Nanobody design against a Planctomycetaceae carboxypeptidase regulatory-like domain-containing protein

A tyrosine on a strand, with valine, leucine and phenylalanine nearby, marked the binding site on this target, a carboxypeptidase regulatory-like domain-containing protein from Planctomycetaceae.

Target: METPEKPADTASVSGKVTLNGSPVTSGQVGLYSVDYGTLIQGDLDKKGEFTIADPVAPGDYQVFFIGTKGMPDKYISETSSDYIVTVKDEANQLTIDIKS

Starting nanobody: QVQLQESGGGLVQAGGSLRLSCAASGSFFSFPAMGWYRQAPGKQRELVAHSFGGGGTRYADSVKGRFTISRDNAKNTVYLQMNSLKPEDTAVYYCNALAADRLGRYGPYWGQGTQVTVSS

A model of the two together, with the target as the first chain:
């Protein structure tokens, strides 16, 4: 059986990011799919919340951060992040809690 | 700013082998995650093999045991060794890299592709 066709971009994604319990209020969250070879990004607001503007294909995504402060090194690189979220074919509200 | 150059494609008989190379050039903030995807006529592209910067790898089920991804960190180059090739492996093979350049701009970056044709 060949690998499955990529699912349509049908999911919505938003969420909140904390670092050691405090909202991460600047920079961007990145979601990278190895399966699709794609990156989606969302800006972090003053509450540590983000919304991805475009629909997202369901699947597993590595989480990493761009332009944030105080984030452990392993999460500011897509090549080292081990934080995986699953995007379901529905509205997704992600809770991303980082400890250093 | 990041550019990818694939090489090594060609025509090969079923059961044969090919080795693809993809060199990434440009300035990087961190060591890139690189991988190979393929697209056959009339199909969507699919993951073939992926090399994480930290050393992990992932393969499509259809190529496990036949294809091996490896990398040369000094050259920012990734290789795909393709053994026991089948006609079903015929496709354009694309290199992909996710990296930040020195200006903080993120990919993904794609190469132009290299044709692999496996004859029966």
């Amino acid at each position: 059986m060949e690998t499955p066709e990529k699912p349509a971009d049908t999911a919505s994604v938003s969420g909140k990011v904390t670092l050691n319990g405090s909202p991460v209020t600047s920079g961007q969250v990145g979601l990278y799919s190895v399966d699709y070879g794609t990156l989606i990004q969302g800006d972090l607001d003053k509450k540590g919340e983000f919304t991805i503007a475009d629909p997202v294909a369901p699947g597993d995504y590595q989480v990493f951060f761009i332009g944030t402060k105080g984030m452990p090194d392993k999460y500011i690189s897509e090549t080292s992040s081990d934080y995986i979220v699953t995007v379901k074919d529905e509205a997704n509200q992600l809770t991303i809690d980082i400890k250093s | 700013q990041v550019q990818l150059q694939e090489s090594g494609g060609g025509l090969v008989q079923a059961g044969g082998s090919l080795r693809l190379s993809c060199a990434a050039s440009g300035s990087f903030f961190s060591f890139p995650a690189m991988g190979w995807y393929r697209q056959a006529p009339g199909k969507q592209r699919e993951l073939v093999a992926h090399s994480f910067g930290g050393g992990g790898t992932r393969y499509a089920d259809s190529v496990k045991g036949r294809f091996t991804i490896s990398r040369d960190n000094a050259k920012n180059t990734v290789y795909l060794q393709m053994n026991s090739l089948k006609p079903e492996d015929t496709a354009v093979y694309y290199c992909n890299a996710l990296a930040a350049d020195r200006l903080g701009r993120y990919g993904p970056y794609w190469g132009q592709g290299t044709q692999v044709t496996v004859s029966s």

All structures and changes in binding were computed rather than measured. Numbering is sequential along each chain, not an antibody scheme. Mutations were made in the nanobody, each time on the current lead, initially the starting design.

The first variant combined P32->L in CDR1 with N96->Y in CDR3. P32 had no steady contact, and N96 grazed target Y32 and G37. According to the model, the pair greatly decreased binding. No reliable pose emerged to explain why.

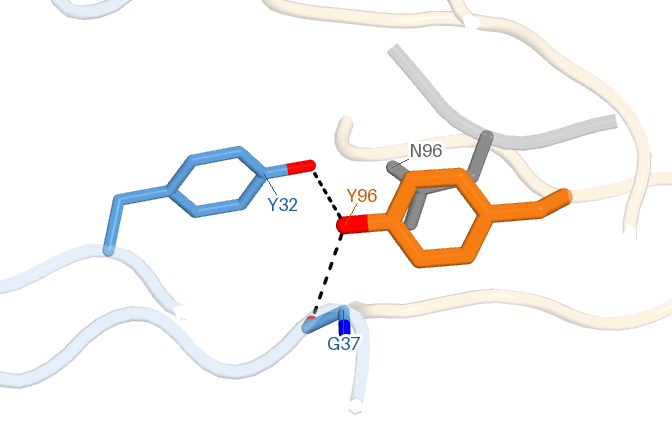
N96->Y near target Y32 and G37, with the old side chain gray, the new one orange and target residues blue. These views use one predicted model apiece and draw its polar contacts as dashes; the text follows the consensus of the predictions, so the two can differ.

In CDR2, H50->Y and G54->M replaced a histidine resting on target V34 and a glycine near target T79. The predicted complex was about equally stable, and neither was kept. Y50 hydrogen-bonded to target Y32 and M54 met target S80, gains perhaps offset by binder L98 leaving target L39.

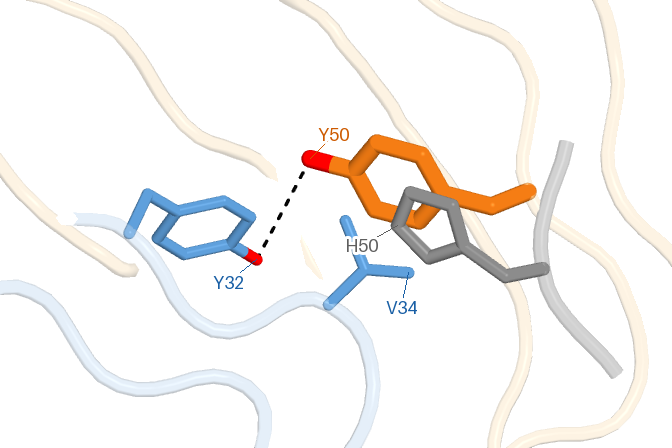
H50->Y beside target Y32 and V34.

Next came A33->P, F52->L and R58->K. A33 in CDR1 had brushed target E78 and T79; in CDR2, F52 lay against target V34 and R58 paired with target D35. Binding was predicted to be better, and this became the current lead. L52 made only light contact and K58 kept the salt bridge, while P33 settled against target E78 and T79, possibly supplying the gain.

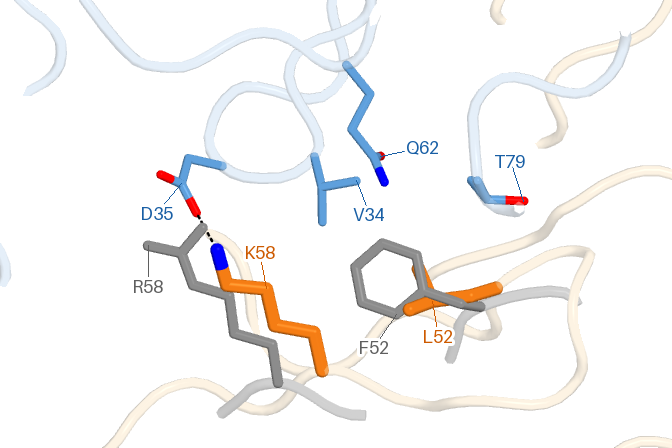
F52->L and R58->K with target V34 and D35.

P33->I, G53->L, G54->Y and L98->V altered that proline, two CDR2 glycines skimming target T79 and S80, and a CDR3 leucine seated on target Y32, L39, F64 and E78. This binder was expected to engage far less tightly than the current lead. It could not be placed confidently, leaving the cause open.

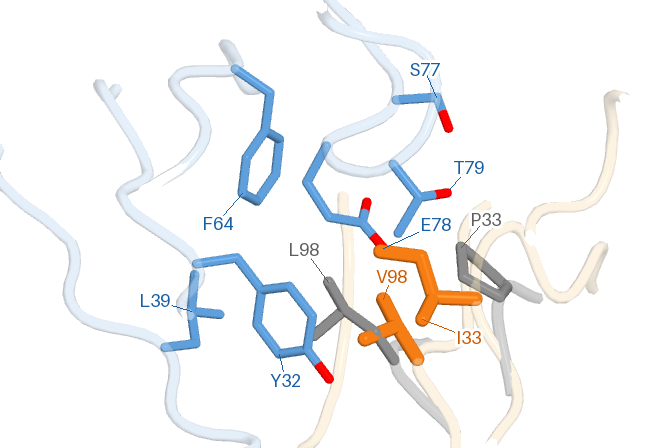
L98->V and P33->I, laid onto the earlier pose, with target Y32, L39, F64 and E78.

S51->T, L52->I, G53->P and L98->P changed three CDR2 residues with little or no contact, plus the same CDR3 leucine. In the model, binding fell sharply. The pose was uncertain, though the prolines may have distorted the backbone.

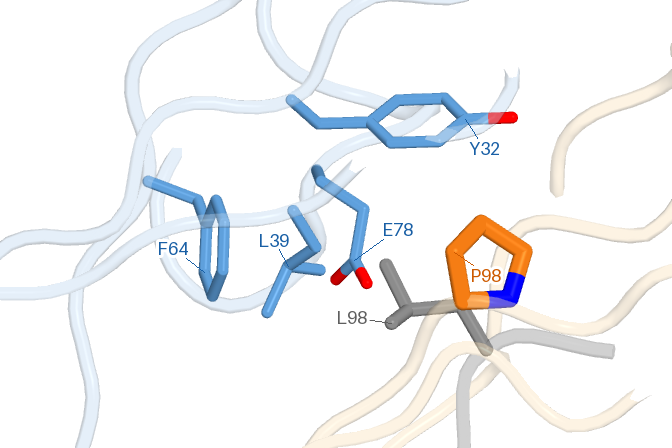
L98->P with target Y32, L39, F64 and E78.

S30->K and P32->L, at CDR1 positions without steady contacts, joined Y106->L and P108->A in CDR3. Y106 had covered target L39, F64 and I66, while P108 skimmed target G37 to L39. The predicted complex was more stable, and all four were carried forward. L106 kept target L39 and made a backbone hydrogen bond to target Q41, A108 met target T38, and K30 and L32 grazed target E78. Binder P33 shifted onto target F64 and binder H50 onto target Y32, suggesting a closer overall fit.

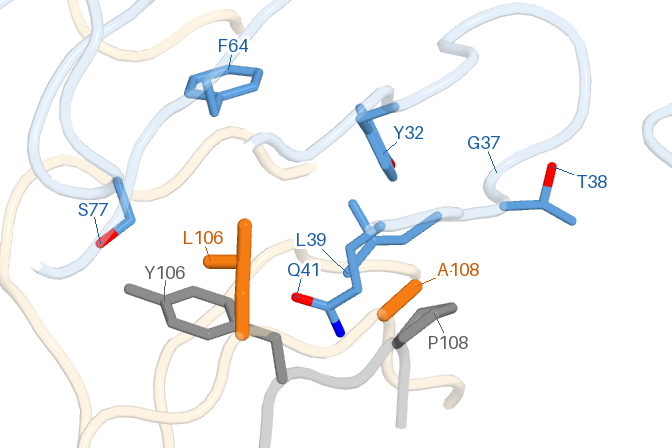
Y106->L and P108->A with target T38, L39, Q41 and F64.

P33->L, L106->Q and A108->L replaced residues lying on target F64, L39 and T38, respectively. Computed binding was far worse than the current lead's. No dependable pose resulted; polar glutamine may have suited the hydrophobic patch poorly, or leucine crowded position 108.

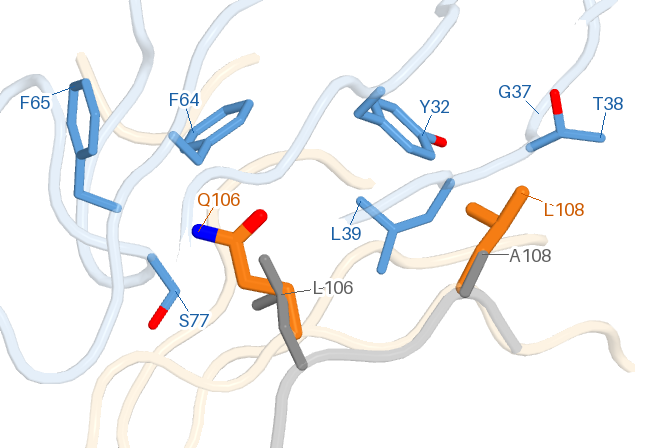
L106->Q and A108->L, laid onto the earlier pose, with target T38, L39 and F64.

F31->L, H50->W and R105->N followed. H50 had hydrogen-bonded to target Y32 and touched V34, F31 grazed target S77 to T79, and R105 grazed target I66. The variant was predicted to engage far less tightly. W50 kept the packing without the hydrogen bond, and binder L106 lost its bond to target Q41, both plausible costs.

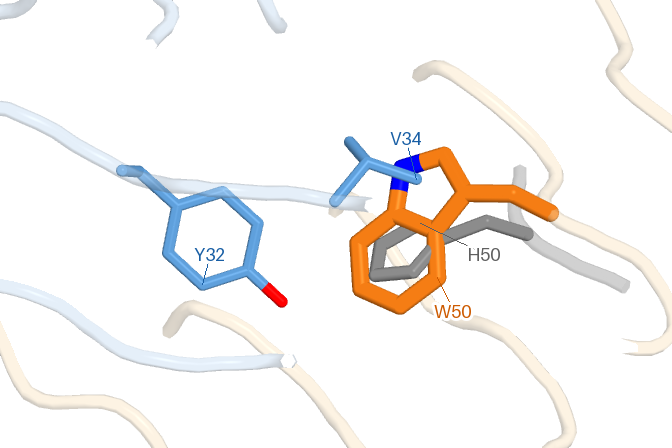
H50->W beside target Y32 and V34.

F29->Y, K30->S and L52->F changed a residue without steady contact, one brushing target E78, and one lightly touching target V34 and its surroundings. According to the model, they decreased binding. F52 leaned on target V34, while Y29 and S30 made only glancing contacts, which did not explain the loss.

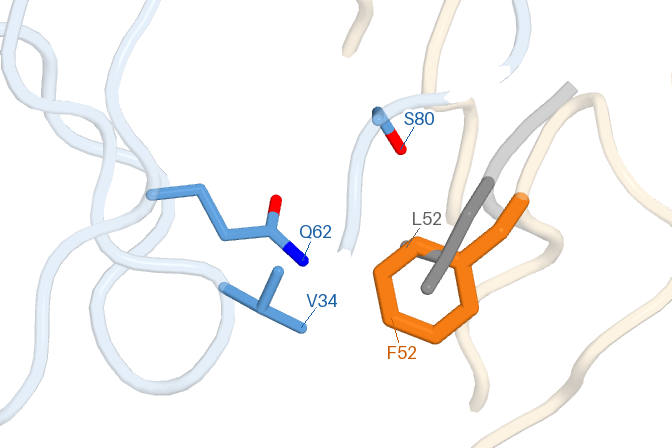
L52->F with target V34, Q62 and S80.

P33->L and A100->V replaced the proline on target F64 and a CDR3 alanine barely reaching target I66. The modelled complex was more stable, making this the current lead. L33 spanned target Y32 and F64 while V100 stayed marginal, so leucine's fit against the aromatic rings probably mattered more. Its earlier failure thus likely arose from the accompanying mutations.

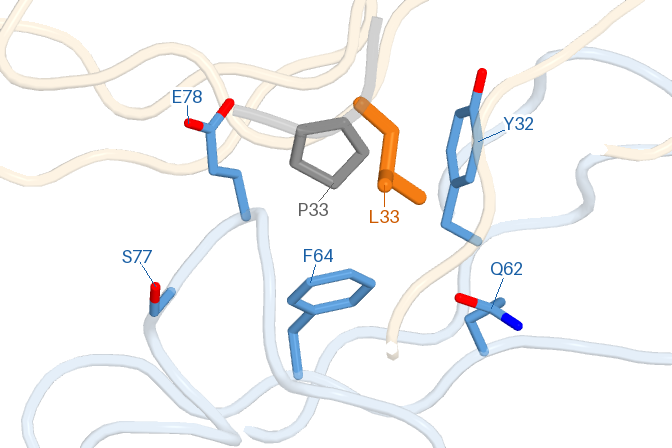
P33->L with target Y32 and F64.

L33->H and G53->E altered that leucine and a glycine whose backbone now hydrogen-bonded to target Q62. Predicted binding was far worse. H33 kept target Y32 and bonded to Q62 but left F64, and E53 lost the backbone bond. Reduced hydrophobic cover, or an added acid near target E78, could account for this.

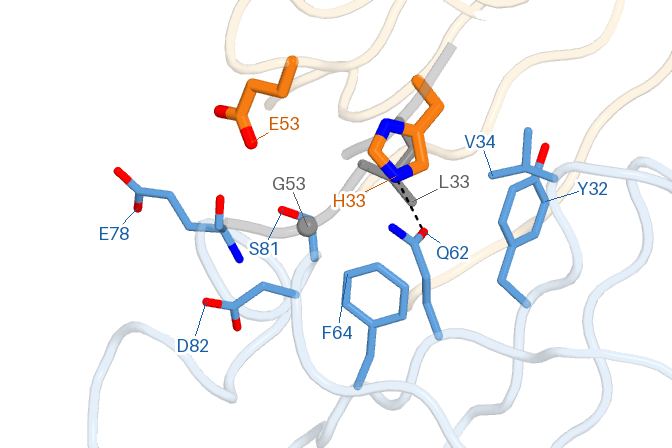
L33->H and G53->E with target Y32, Q62, F64 and E78.

H50->V and G53->Y replaced hydrogen-bond partners of target Y32 and Q62. This binder was expected to hold less tightly than the current lead. V50 retained only target V34, and Y53 just reached target S80. Losing those bonds was the likely cause.

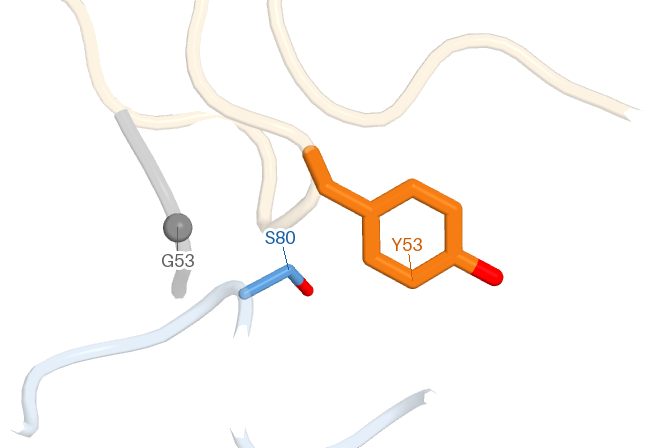
G53->Y near target S80, with the old binder laid onto the new pose.

L33->Y and L98->I changed the leucines sharing target Y32 and F64. The model indicated a large decrease in binding. Y33 added contacts, including a hydrogen bond to the backbone of target S81, whereas I98 lost target L39. Side-chain shape may have mattered more than extra contacts.

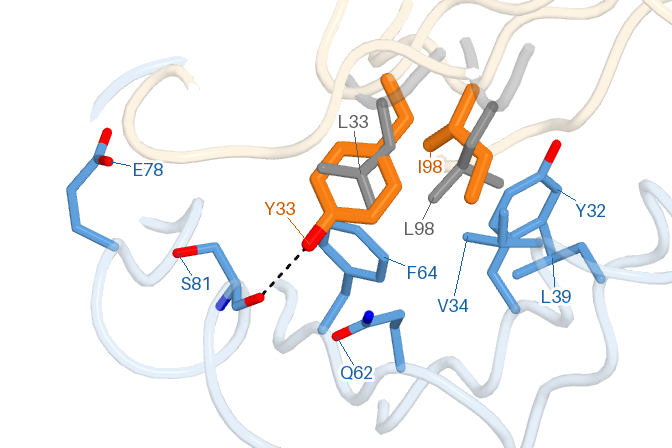
L33->Y and L98->I with target Y32, L39, F64 and S81.

F29->S in CDR1 and R105->N in CDR3 replaced residues with no lasting contact. Afterwards, the predicted complex was about as stable, and the current lead stayed. Neither new residue engaged the target, presumably why little changed.

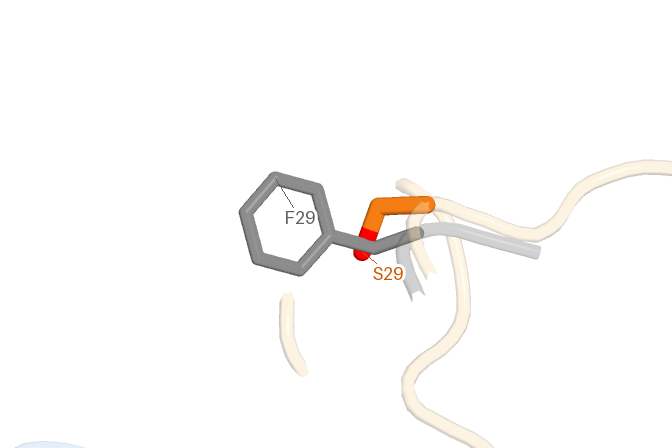
F29->S, with no target residue close enough to draw.

L32->F, S51->A, K58->Y and L106->R came together. L32 had rested on target F64, S77 and E78, S51 grazed target V34, K58 paired with target D35, and L106 contacted target L39, I66 and Q41. Binding was computed to be far worse. With no trustworthy pose, removing the salt bridge and putting charge on a hydrophobic patch remained only possible causes.

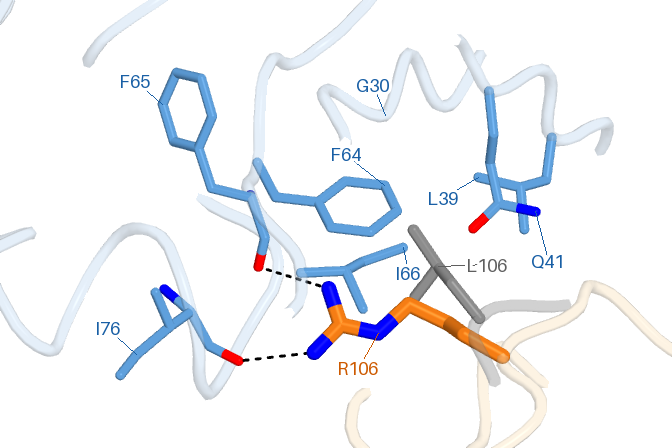
L106->R with target L39, Q41, F64 and I66.

L33->G, L52->F, G54->R and L106->F replaced leucines on target Y32 and F64, on V34, and on L39 and I66, plus a glycine bonded to the backbone of target T79. The variant was predicted to engage far less tightly. G33 had no steady contact, and hydrogen bonds to target T79, Q41, Y32 and G37 were lost. New packing, by F52 and R54 on target S80 and F106 on target F64, apparently could not compensate.

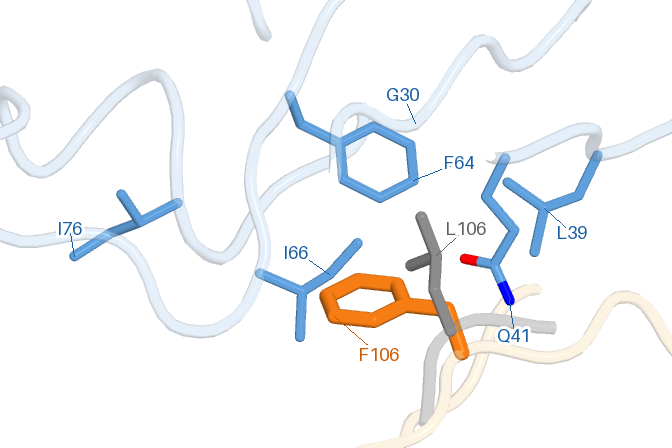
L106->F with target L39, Q41, F64 and I66.

F28->G, L33->P and R105->N changed two residues without steady contacts and the leucine on target Y32 and F64. According to the model, binding decreased. P33 only skimmed target Y32 and Q62, and binder L106 lost its bond to target Q41, again suggesting that leucine suited position 33.

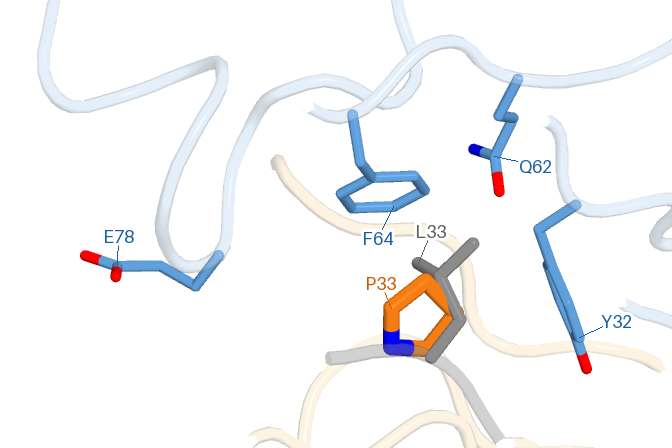
L33->P with target Y32, Q62 and F64.

H50->F, L98->V, G104->W and A108->D altered two partners of target Y32, a glycine grazing target I66, and an alanine grazing target Y32, G37 and L39. The predicted complex was far less stable. Its pose was unresolved, although phenylalanine could not have supplied histidine's side-chain hydrogen bond.

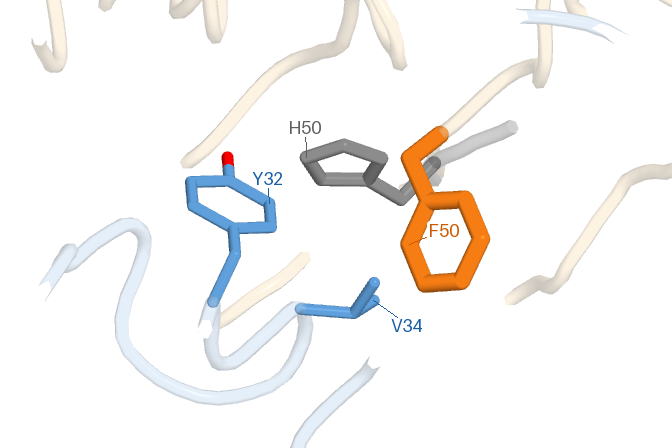
H50->F, laid onto the earlier pose, with target Y32 and V34.

The best design was the variant that added P33->L and A100->V. Predicted to bind far better than the start, with a confidently modelled interface, it carried S30->K, P32->L, A33->L, F52->L, R58->K, A100->V, Y106->L and P108->A.

Final nanobody: QVQLQESGGGLVQAGGSLRLSCAASGSFFKFLLMGWYRQAPGKQRELVAHSLGGGGTKYADSVKGRFTISRDNAKNTVYLQMNSLKPEDTAVYYCNALAVDRLGRLGAYWGQGTQVTVSS

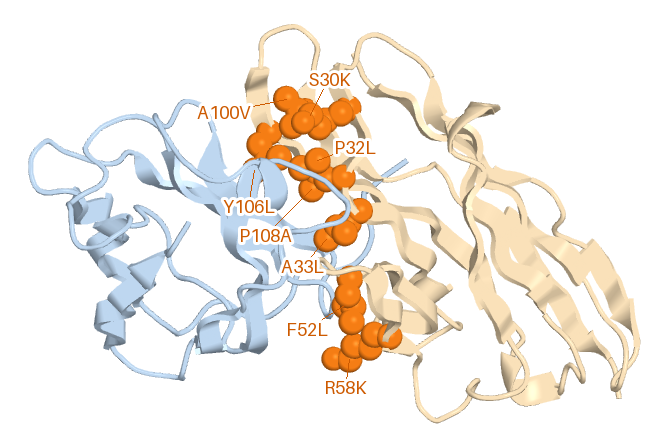
The final complex, with the target pale blue, the binder pale orange and side chains that differ from the start as orange spheres.

Overall, the predictions favored leucines at binder positions 33, 98 and 106 over the hydrophobic patch of target Y32, L39, F64 and I66. Around these they favored polar links: binder H50 to target Y32, a positive residue at 58 opposite target D35, and glycines at 53 and 54 with backbones bonded to target Q62 and T79. Binder Y37, never mutated, hydrogen-bonded to the target backbone. Because mutations came in groups, these preferences remained inferences. The predictions argued against aromatic or very small residues at 33, beta-branched residues or proline at 98, polar or aromatic residues at 106, and replacing binder G53.